Substitutions in a nanobody against Deinococcus glutaredoxin 2

The target is glutaredoxin 2 from Deinococcus, possibly a single domain of it: MTDSAAAPLPSTPLIPVFYTRASCKLCQQAEALLRAWEVPFQRVDIAGDEDLIARYGHHVPVLTLPLPGGERTLHRGPLTRSSLPALQLRLIRLRRELSSAPRQLH

The starting nanobody, numbered sequentially like the target, is: QVQLVESGGGLVQPGGRLRLSCAASGFRFSIYAMQWYRQSPGTERELVAAIFPGTGAKDYGDSVKGRFTISRDNAKTTVYLEMNSLKPEDTATYYCSAAHWIREYWGRGTQVTVSS

Backbone model:
Amino acid sequence: MTDSAAAPLPSTPLIPVFYTRASCKLCQQAEALLRAWEVPFQRVDIAGDEDLIARYGHHVPVLTLPLPGGERTLHRGPLTRSSLPALQLRLIRLRRELSSAPRQLH
Amino acid sequence: QVQLVESGGGLVQPGGRLRLSCAASGFRFSIYAMQWYRQSPGTERELVAAIFPGTGAKDYGDSVKGRFTISRDNAKTTVYLEMNSLKPEDTATYYCSAAHWIREYWGRGTQVTVSS
Repeated sequence: MTDSAAAPLPSTPLIPVFYTRASCKLCQQAEALLRAWEVPFQRVDIAGDEDLIARYGHHVPVLTLPLPGGERTLHRGPLTRSSLPALQLRLIRLRRELSSAPRQLH
Repeated sequence: QVQLVESGGGLVQPGGRLRLSCAASGFRFSIYAMQWYRQSPGTERELVAAIFPGTGAKDYGDSVKGRFTISRDNAKTTVYLEMNSLKPEDTATYYCSAAHWIREYWGRGTQVTVSS
């Protein structure tokens, strides 16, 4: 996160969470796409966490967004190049519906 | 250093037209959604238009649909707002915004005044 160039203060700590596991080729491909598109994310390997395995083990890769009302699933399963612009569009529209006007930069 | 510099605002009569530009630098423009917002004194900032990367999908605020057109030029790293059939209620400061996931940058704004 950079403060130079008048970066906005985060209104909430809304960094997407990327759930993955080591033996998942589709997860590796999804992670590479996220990095190529410069998507910030927190990586969480589900191995060794019984609750995460029960919740996501058959759905990885999974991308979520932590919100004040709870964690929201943005995407489950394989990502393609076309997935990322579509998810970005949904996120931006969601933020408009859930909150006030974006912060000003000066 | 990220910069968003709006231009093209001014004073115009009702029914007139203006074209706003926002020159962007300091970030990978082609993967950012570009947006126009506006704010009048005593009101909250509202969306005017957005244009998304990839498909080029567009969003418009209800009060401007059919009158305003957003477009972008990735080679010039510039987003535009064509404003037609201007009304006094369009009077506001217009802000350019760039958004990519949680990242969001804002310009300083350009004034548009629609008055007879």

All structures and outcomes here are computed predictions, and none has been confirmed by experiment.

The first candidate carries Gly54Glu + Trp101Tyr. In the nanobody's CDR2, Gly54 only grazes target Pro85, while Trp101 in CDR3 sits among the target's Pro16, Val39, Pro40, Leu63, Leu87 and Leu91. The pair is expected to be a stronger binder and becomes the current lead. Glu54 lies against target Trp37 and Pro85 and forms a salt bridge with Arg81. Tyr101 gives up target Pro16 and Leu63 but adds hydrogen bonds to the backbone of Leu84 and Gln88. Either the new charge pair or the polar anchoring of the ring could account for the gain.

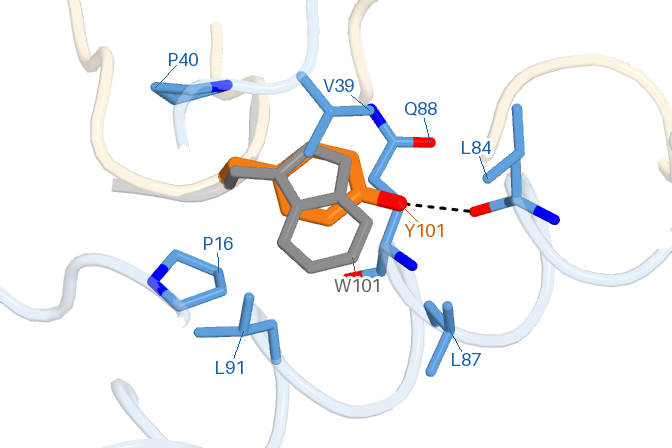
Trp101Tyr, with the old side chain in gray, the new one in orange and target residues, including Val39, Pro40, Leu84, Leu87 and Leu91, in blue. Only one of the repeated predictions is pictured each time, with dashes for its possible hydrogen bonds; some don't hold up in repeat predictions, and the text doesn't count them.

Glu54Tyr replaces the glutamate that has just reached target Arg81, Trp37 and Pro85. This candidate is expected to be a much weaker binder than the current lead. Tyr54 keeps only the Pro85 contact, and nanobody His100 and Tyr101 each lose an interaction too. A neutral ring cannot form the salt bridge, and its bulk may disturb how the loops sit.

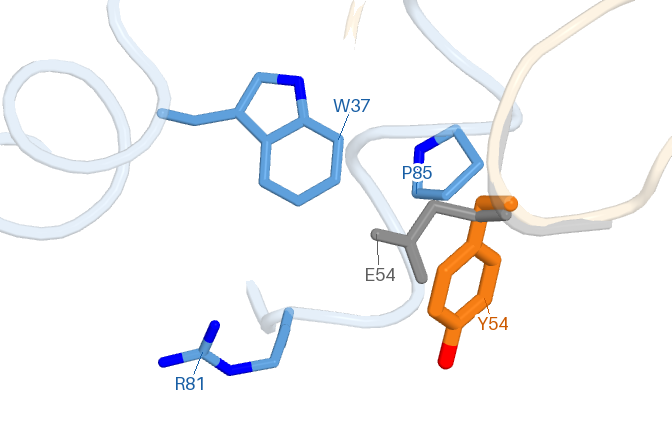
Glu54Tyr beside target Trp37, Arg81 and Pro85.

Arg28Leu + Tyr32Val changes CDR1, where Arg28 pairs with target Glu38 and hydrogen-bonds to the Ala36 backbone, and Tyr32 brushes target Gln88. A much weaker binder is expected, with no reliable placement on the target. Leucine can make neither of arginine's polar interactions, though shrinking Tyr32 could also unsettle the loop.

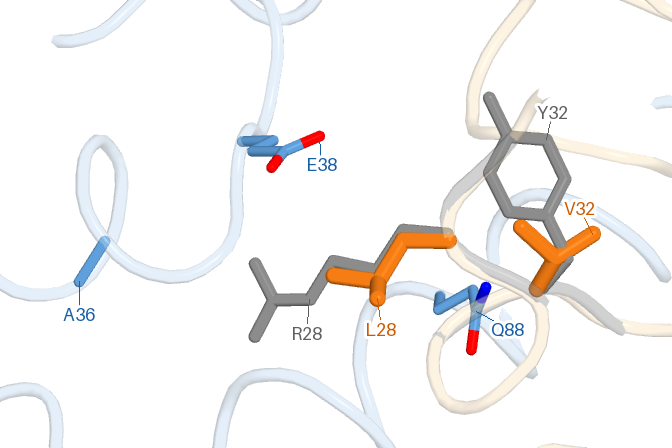
Arg28Leu + Tyr32Val laid onto the earlier design's pose, near target Ala36, Glu38 and Gln88.

Ile102Thr alters a CDR3 residue that touches target Leu14, Ile15 and Pro40 and hydrogen-bonds through its backbone to Arg95. The result is expected to be a stronger binder and takes over as the current lead. Thr102 keeps that bond and trades target Pro40 for contacts with Pro16, Leu91 and Arg95, although nanobody Tyr101 loses its own backbone bond to Arg95. Threonine is branched like isoleucine but shorter, which may let it settle closer to the target helix.

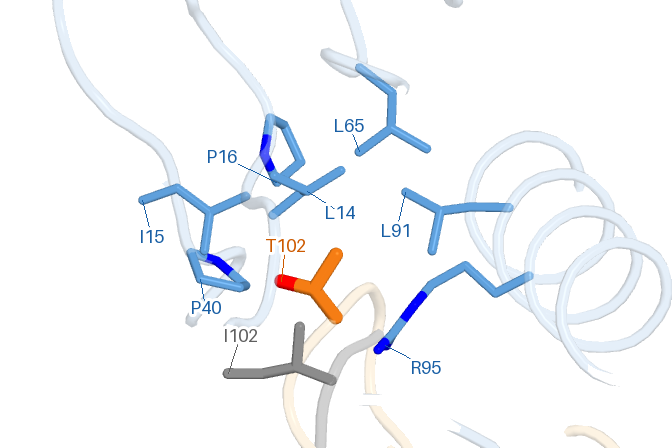
Ile102Thr among target Leu14, Ile15, Pro16, Pro40, Leu91 and Arg95.

Next comes Ala99Thr, at a CDR3 position whose methyl group rests against target Ile92. It is expected to be a much weaker binder, and its binding mode is uncertain. A hydroxyl may be poorly accommodated against this hydrophobic side chain.

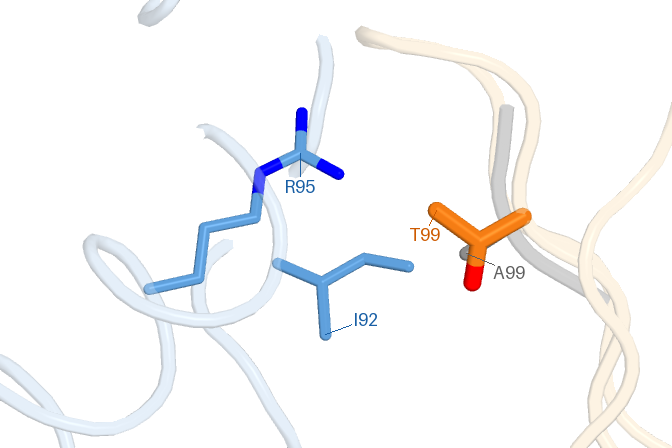
Ala99Thr near target Ile92 and Arg95.

Tyr101Asn removes the ring that contacts target Val39, Pro40, Leu87, Gln88 and Leu91 and hydrogen-bonds to the Leu84 backbone. Here too a much weaker binder is expected, without a dependable pose. Asparagine is short and polar, so it probably leaves this largely hydrophobic pocket unfilled.

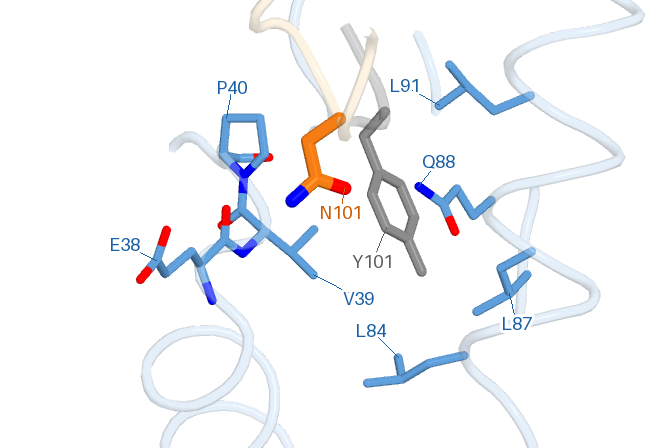
Tyr101Asn laid onto the earlier design's pose, among target Val39, Pro40, Leu84, Leu87 and Leu91.

Tyr32Arg + Ala99Ile changes the nanobody's light contact with target Gln88 and its methyl contact with Ile92. The combination is expected to be a much weaker binder and cannot be placed with confidence. Isoleucine may be too large at position 99, or the new charge may be unwelcome at 32; the two effects cannot be separated.

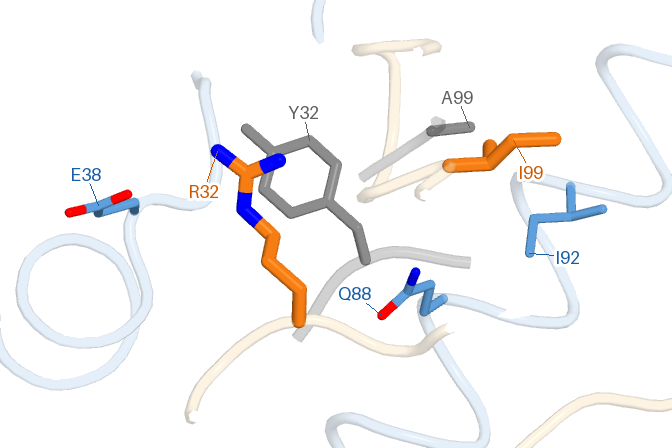
Tyr32Arg + Ala99Ile near target Glu38, Gln88 and Ile92.

In Arg28Asp + Asp59Asn, Arg28 starts out touching target Ala36 and Trp37 and pairing with Glu38, while Asp59 in CDR2 forms salt bridges with target Arg93 and Arg96. The expectation is a much weaker binder, with no trustworthy complex. Both substitutions plausibly spoil the charge match: one puts an acid near an acid, and the other neutralizes the partner of two arginines.

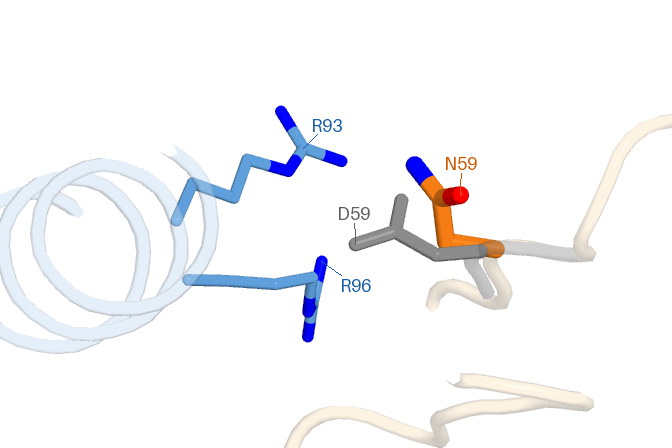
Asp59Asn laid onto the earlier design's pose, beside target Arg93 and Arg96.

Phe52Trp + Tyr101Leu swaps two aromatics, the CDR2 phenylalanine lying on target Leu89 and Ile92 and the tyrosine in the pocket by target Leu87 and Leu91. This candidate is expected to be a much weaker binder, and its position is unresolved. Tryptophan could crowd the helix, while leucine lacks tyrosine's flat ring and hydroxyl.

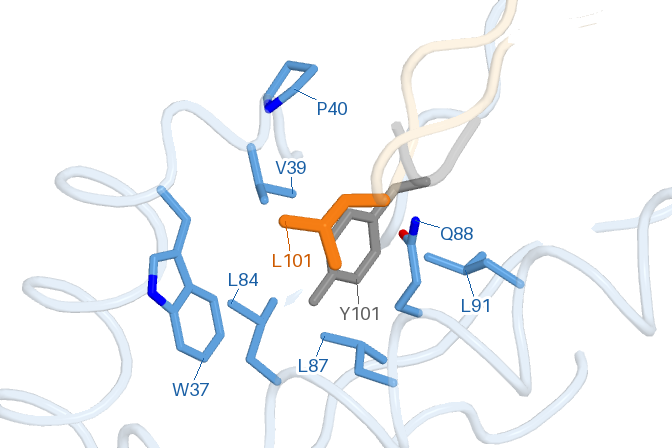
Tyr101Leu among target Trp37, Val39, Pro40, Leu84, Leu87 and Leu91.

Ala33Leu enlarges a CDR1 residue that makes only glancing contact with target Gln88 and Ile92. On its own, it is expected to give a much weaker binder, with no convincing pose. A light contact need not mean spare room, and leucine probably crowds the helix or the neighboring nanobody loops.

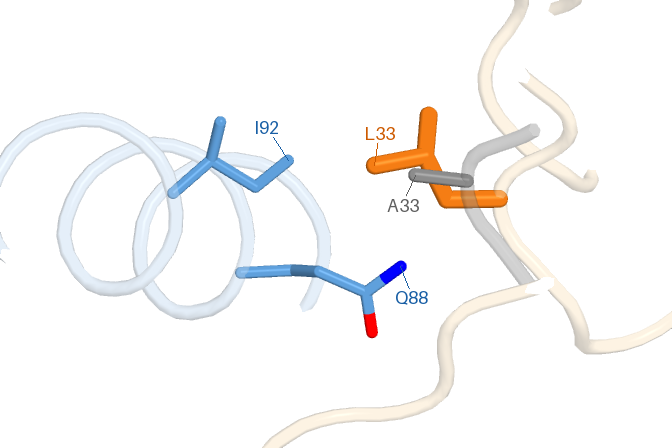
Ala33Leu facing target Gln88 and Ile92.

Ala99Val + His100Tyr changes adjacent CDR3 residues. Ala99 touches target Ile92, and His100 hydrogen-bonds to target Gln88 and the Trp37 backbone. This candidate is expected to be a stronger binder, so it becomes the current lead. Val99 stays on Ile92, while Tyr100 keeps the Trp37 bond and leans against Gln88. The pose shifts: nanobody Tyr101 gains a backbone bond to target Gln88 and Thr102 reaches Pro40, but Arg28 loses its bonds to target Ala36 and Glu38, and Ile31 leaves Glu38. A better CDR3 fit seems to outweigh those CDR1 losses. Valine is about the size of threonine without the hydroxyl, and smaller than isoleucine, which may be why it is tolerated, but the gain could equally come from Tyr100.

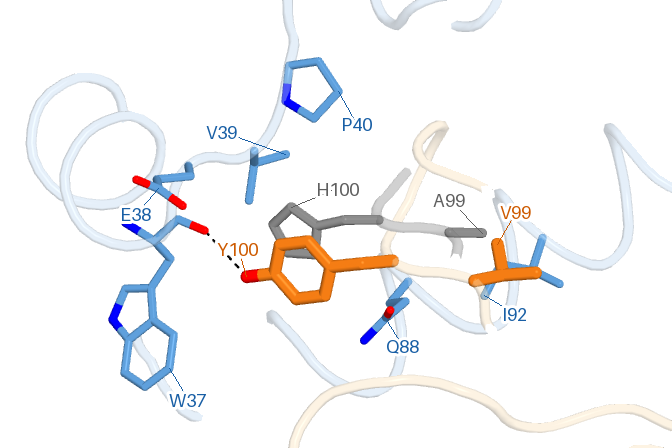
Ala99Val + His100Tyr near target Trp37, Glu38, Gln88 and Ile92.

Ile31Met + Tyr105Ile involves a CDR1 residue whose backbone bonds to target Gln88 and a CDR3 residue with no lasting target contact. It is expected to be neither a stronger nor a weaker binder, and the current lead stays. Met31 touches target Trp37 in place of the Gln88 bond, nanobody Arg28 loses Trp37, and Ile105 remains away from the target. The exchanges may simply cancel.

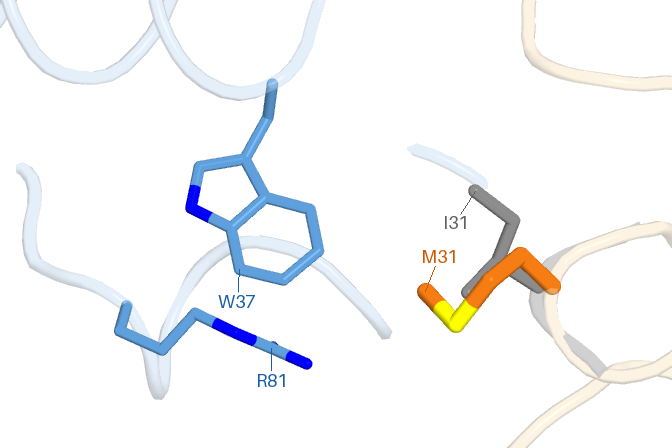
Ile31Met near target Trp37 and Arg81.

Ala50Tyr + Tyr101Arg replaces a CDR2 alanine that skims target Arg96, along with the pocket tyrosine, now bonded to both target Leu84 and Gln88. A much weaker binder is expected, and no pose is well supported. Burying a positive charge among hydrophobic residues is likely costly, and Tyr50 may also lack room.

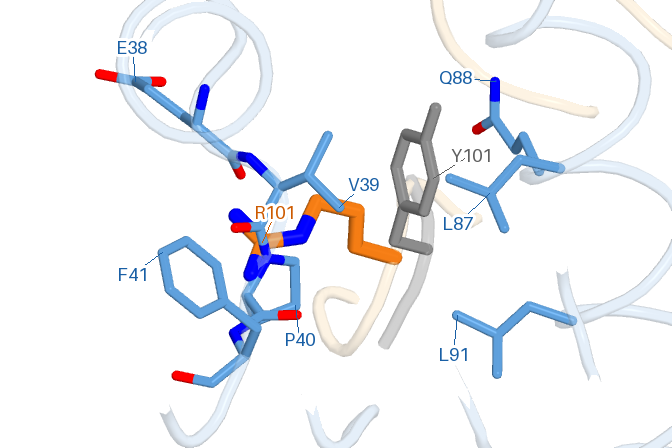
Tyr101Arg laid onto the earlier design's pose, among target Val39, Pro40, Leu87, Gln88 and Leu91.

With Arg28Val + Ala57Trp, the old arginine rests against target Trp37 and the CDR2 alanine just reaches target Leu89. The candidate is expected to be a much weaker binder, with its placement in doubt. Valine may be too short to reach Trp37, or tryptophan too bulky beside the helix.

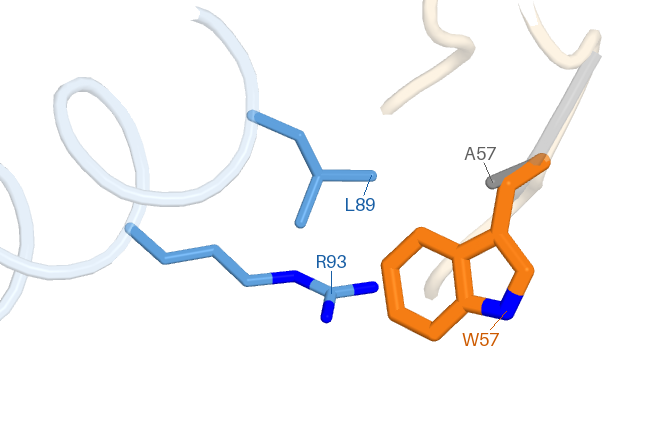
Ala57Trp laid onto the earlier design's pose, near target Leu89 and Arg93.

Pro53Met + Tyr105Ile changes a CDR2 proline in faint contact with target Gln88 and, again, the tyrosine that has no stable partner. It is expected to be about as strong a binder as the current lead and is not carried forward. Neither new side chain holds a target contact, though nanobody Thr55 now touches target Pro85. Both positions appear peripheral in this pose.

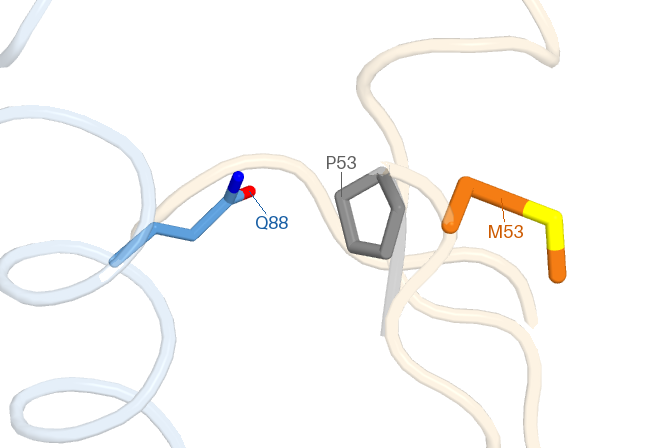
Pro53Met near target Gln88.

In Tyr100Gln + Thr102Glu, the tyrosine bonds to the target's Trp37 backbone and lies along Gln88, and the threonine sits against target Ile15, Pro40 and Arg95. This pair is expected to make a much weaker binder. Gln100 hydrogen-bonds to both of the tyrosine's partners, but Glu102 only grazes target Pro13, Pro40 and Arg95, forming no salt bridge. The pose shifts, restoring the nanobody's Arg28 salt bridge with target Glu38 while breaking Tyr101's backbone bond to Gln88. Lost CDR3 packing is the likely cost, and the recovered charge pair does not make up for it.

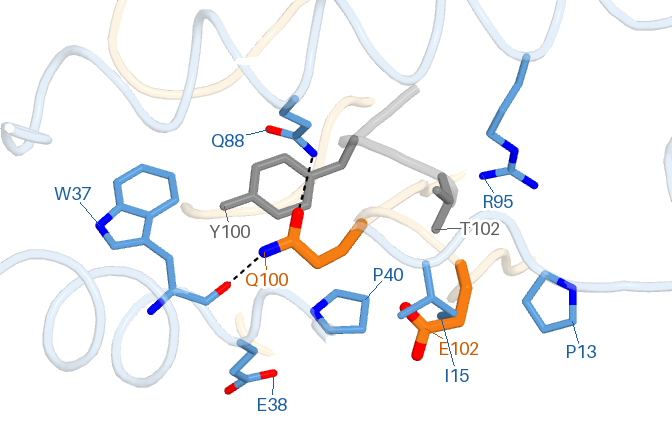
Tyr100Gln + Thr102Glu near target Ile15, Trp37, Pro40, Gln88 and Arg95.

Gln35Tyr + Pro53Gln alters the CDR1 glutamine that hydrogen-bonds to target Arg96 and the proline close to target Gln88. The candidate is expected to be a much weaker binder and has no credible pose. Since position 53 accepted methionine, the large ring at 35 is the likelier cause, though it is not tested alone.

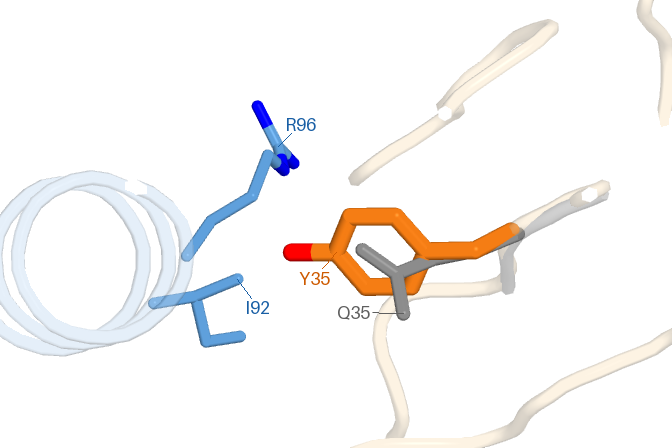
Gln35Tyr laid onto the earlier design's pose, beside target Ile92 and Arg96.

Phe52Met + Tyr101Leu replaces the ring on target Leu89 and Ile92 and the ring anchored to the target's Leu84 backbone. Once more, a much weaker binder is expected. Met52 keeps only Ile92. Leu101 still touches much of the pocket and makes backbone bonds to target Gln88 and Arg95, but loses the Leu84 hydrogen bond. The pose shifts, and nanobody Glu54 parts from target Arg81 and Pro85. Hydrophobic contact alone seems unable to stand in for the shape and anchoring these aromatics provide together.

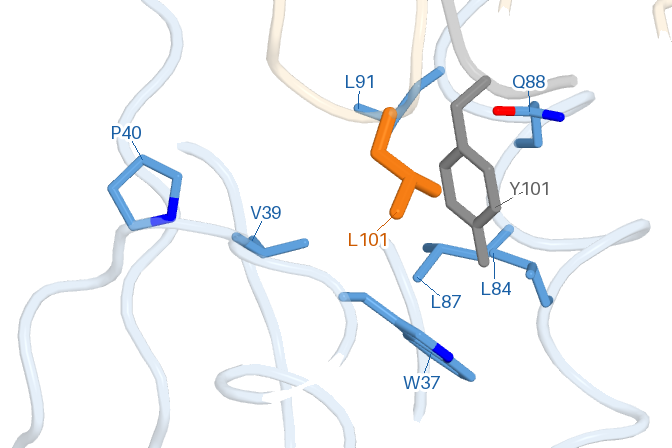
Tyr101Leu in the pocket lined by target Trp37, Val39, Pro40, Leu84, Leu87, Gln88 and Leu91.

The best design overall carries Gly54Glu + Ala99Val + His100Tyr + Trp101Tyr + Ile102Thr. It has a confidently predicted interface and is expected to be a much stronger binder than the starting nanobody.

Its sequence is: QVQLVESGGGLVQPGGRLRLSCAASGFRFSIYAMQWYRQSPGTERELVAAIFPETGAKDYGDSVKGRFTISRDNAKTTVYLEMNSLKPEDTATYYCSAVYYTREYWGRGTQVTVSS

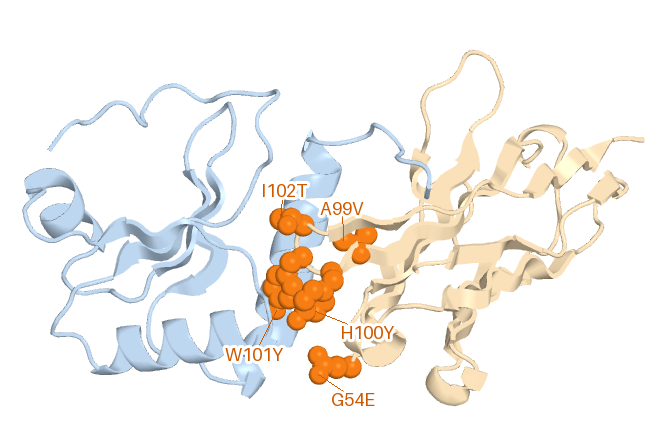
The whole final complex, with the target in pale blue, the nanobody in pale orange and the side chains that differ from the start as orange spheres.

For this target, the predictions favor a CDR3 anchored by an aromatic at position 101, with tyrosine filling the pocket of target Val39, Pro40, Leu87 and Leu91 and bonding to the Leu84 backbone. Around it, they favor a compact threonine at 102 and the pairing of a small nonpolar valine at 99, against target Ile92, with tyrosine at 100, by target Trp37 and Gln88.

Along the target helix, they favor Phe52 over target Leu89 and Ile92, and acidic or polar partners for the target's arginines: Glu54 for Arg81, Asp59 for Arg93 and Arg96, and Gln35 for Arg96. Nanobody Arg28 seems worth keeping even without its salt bridge, although it is only ever replaced alongside another residue.

The clearest things to avoid are leucine at 33, tyrosine at 54, threonine at 99 and asparagine at 101. Paired substitutions also caution against other nonaromatic residues at 101, an acid at 102 and bulky rings at 35, 50 or 57.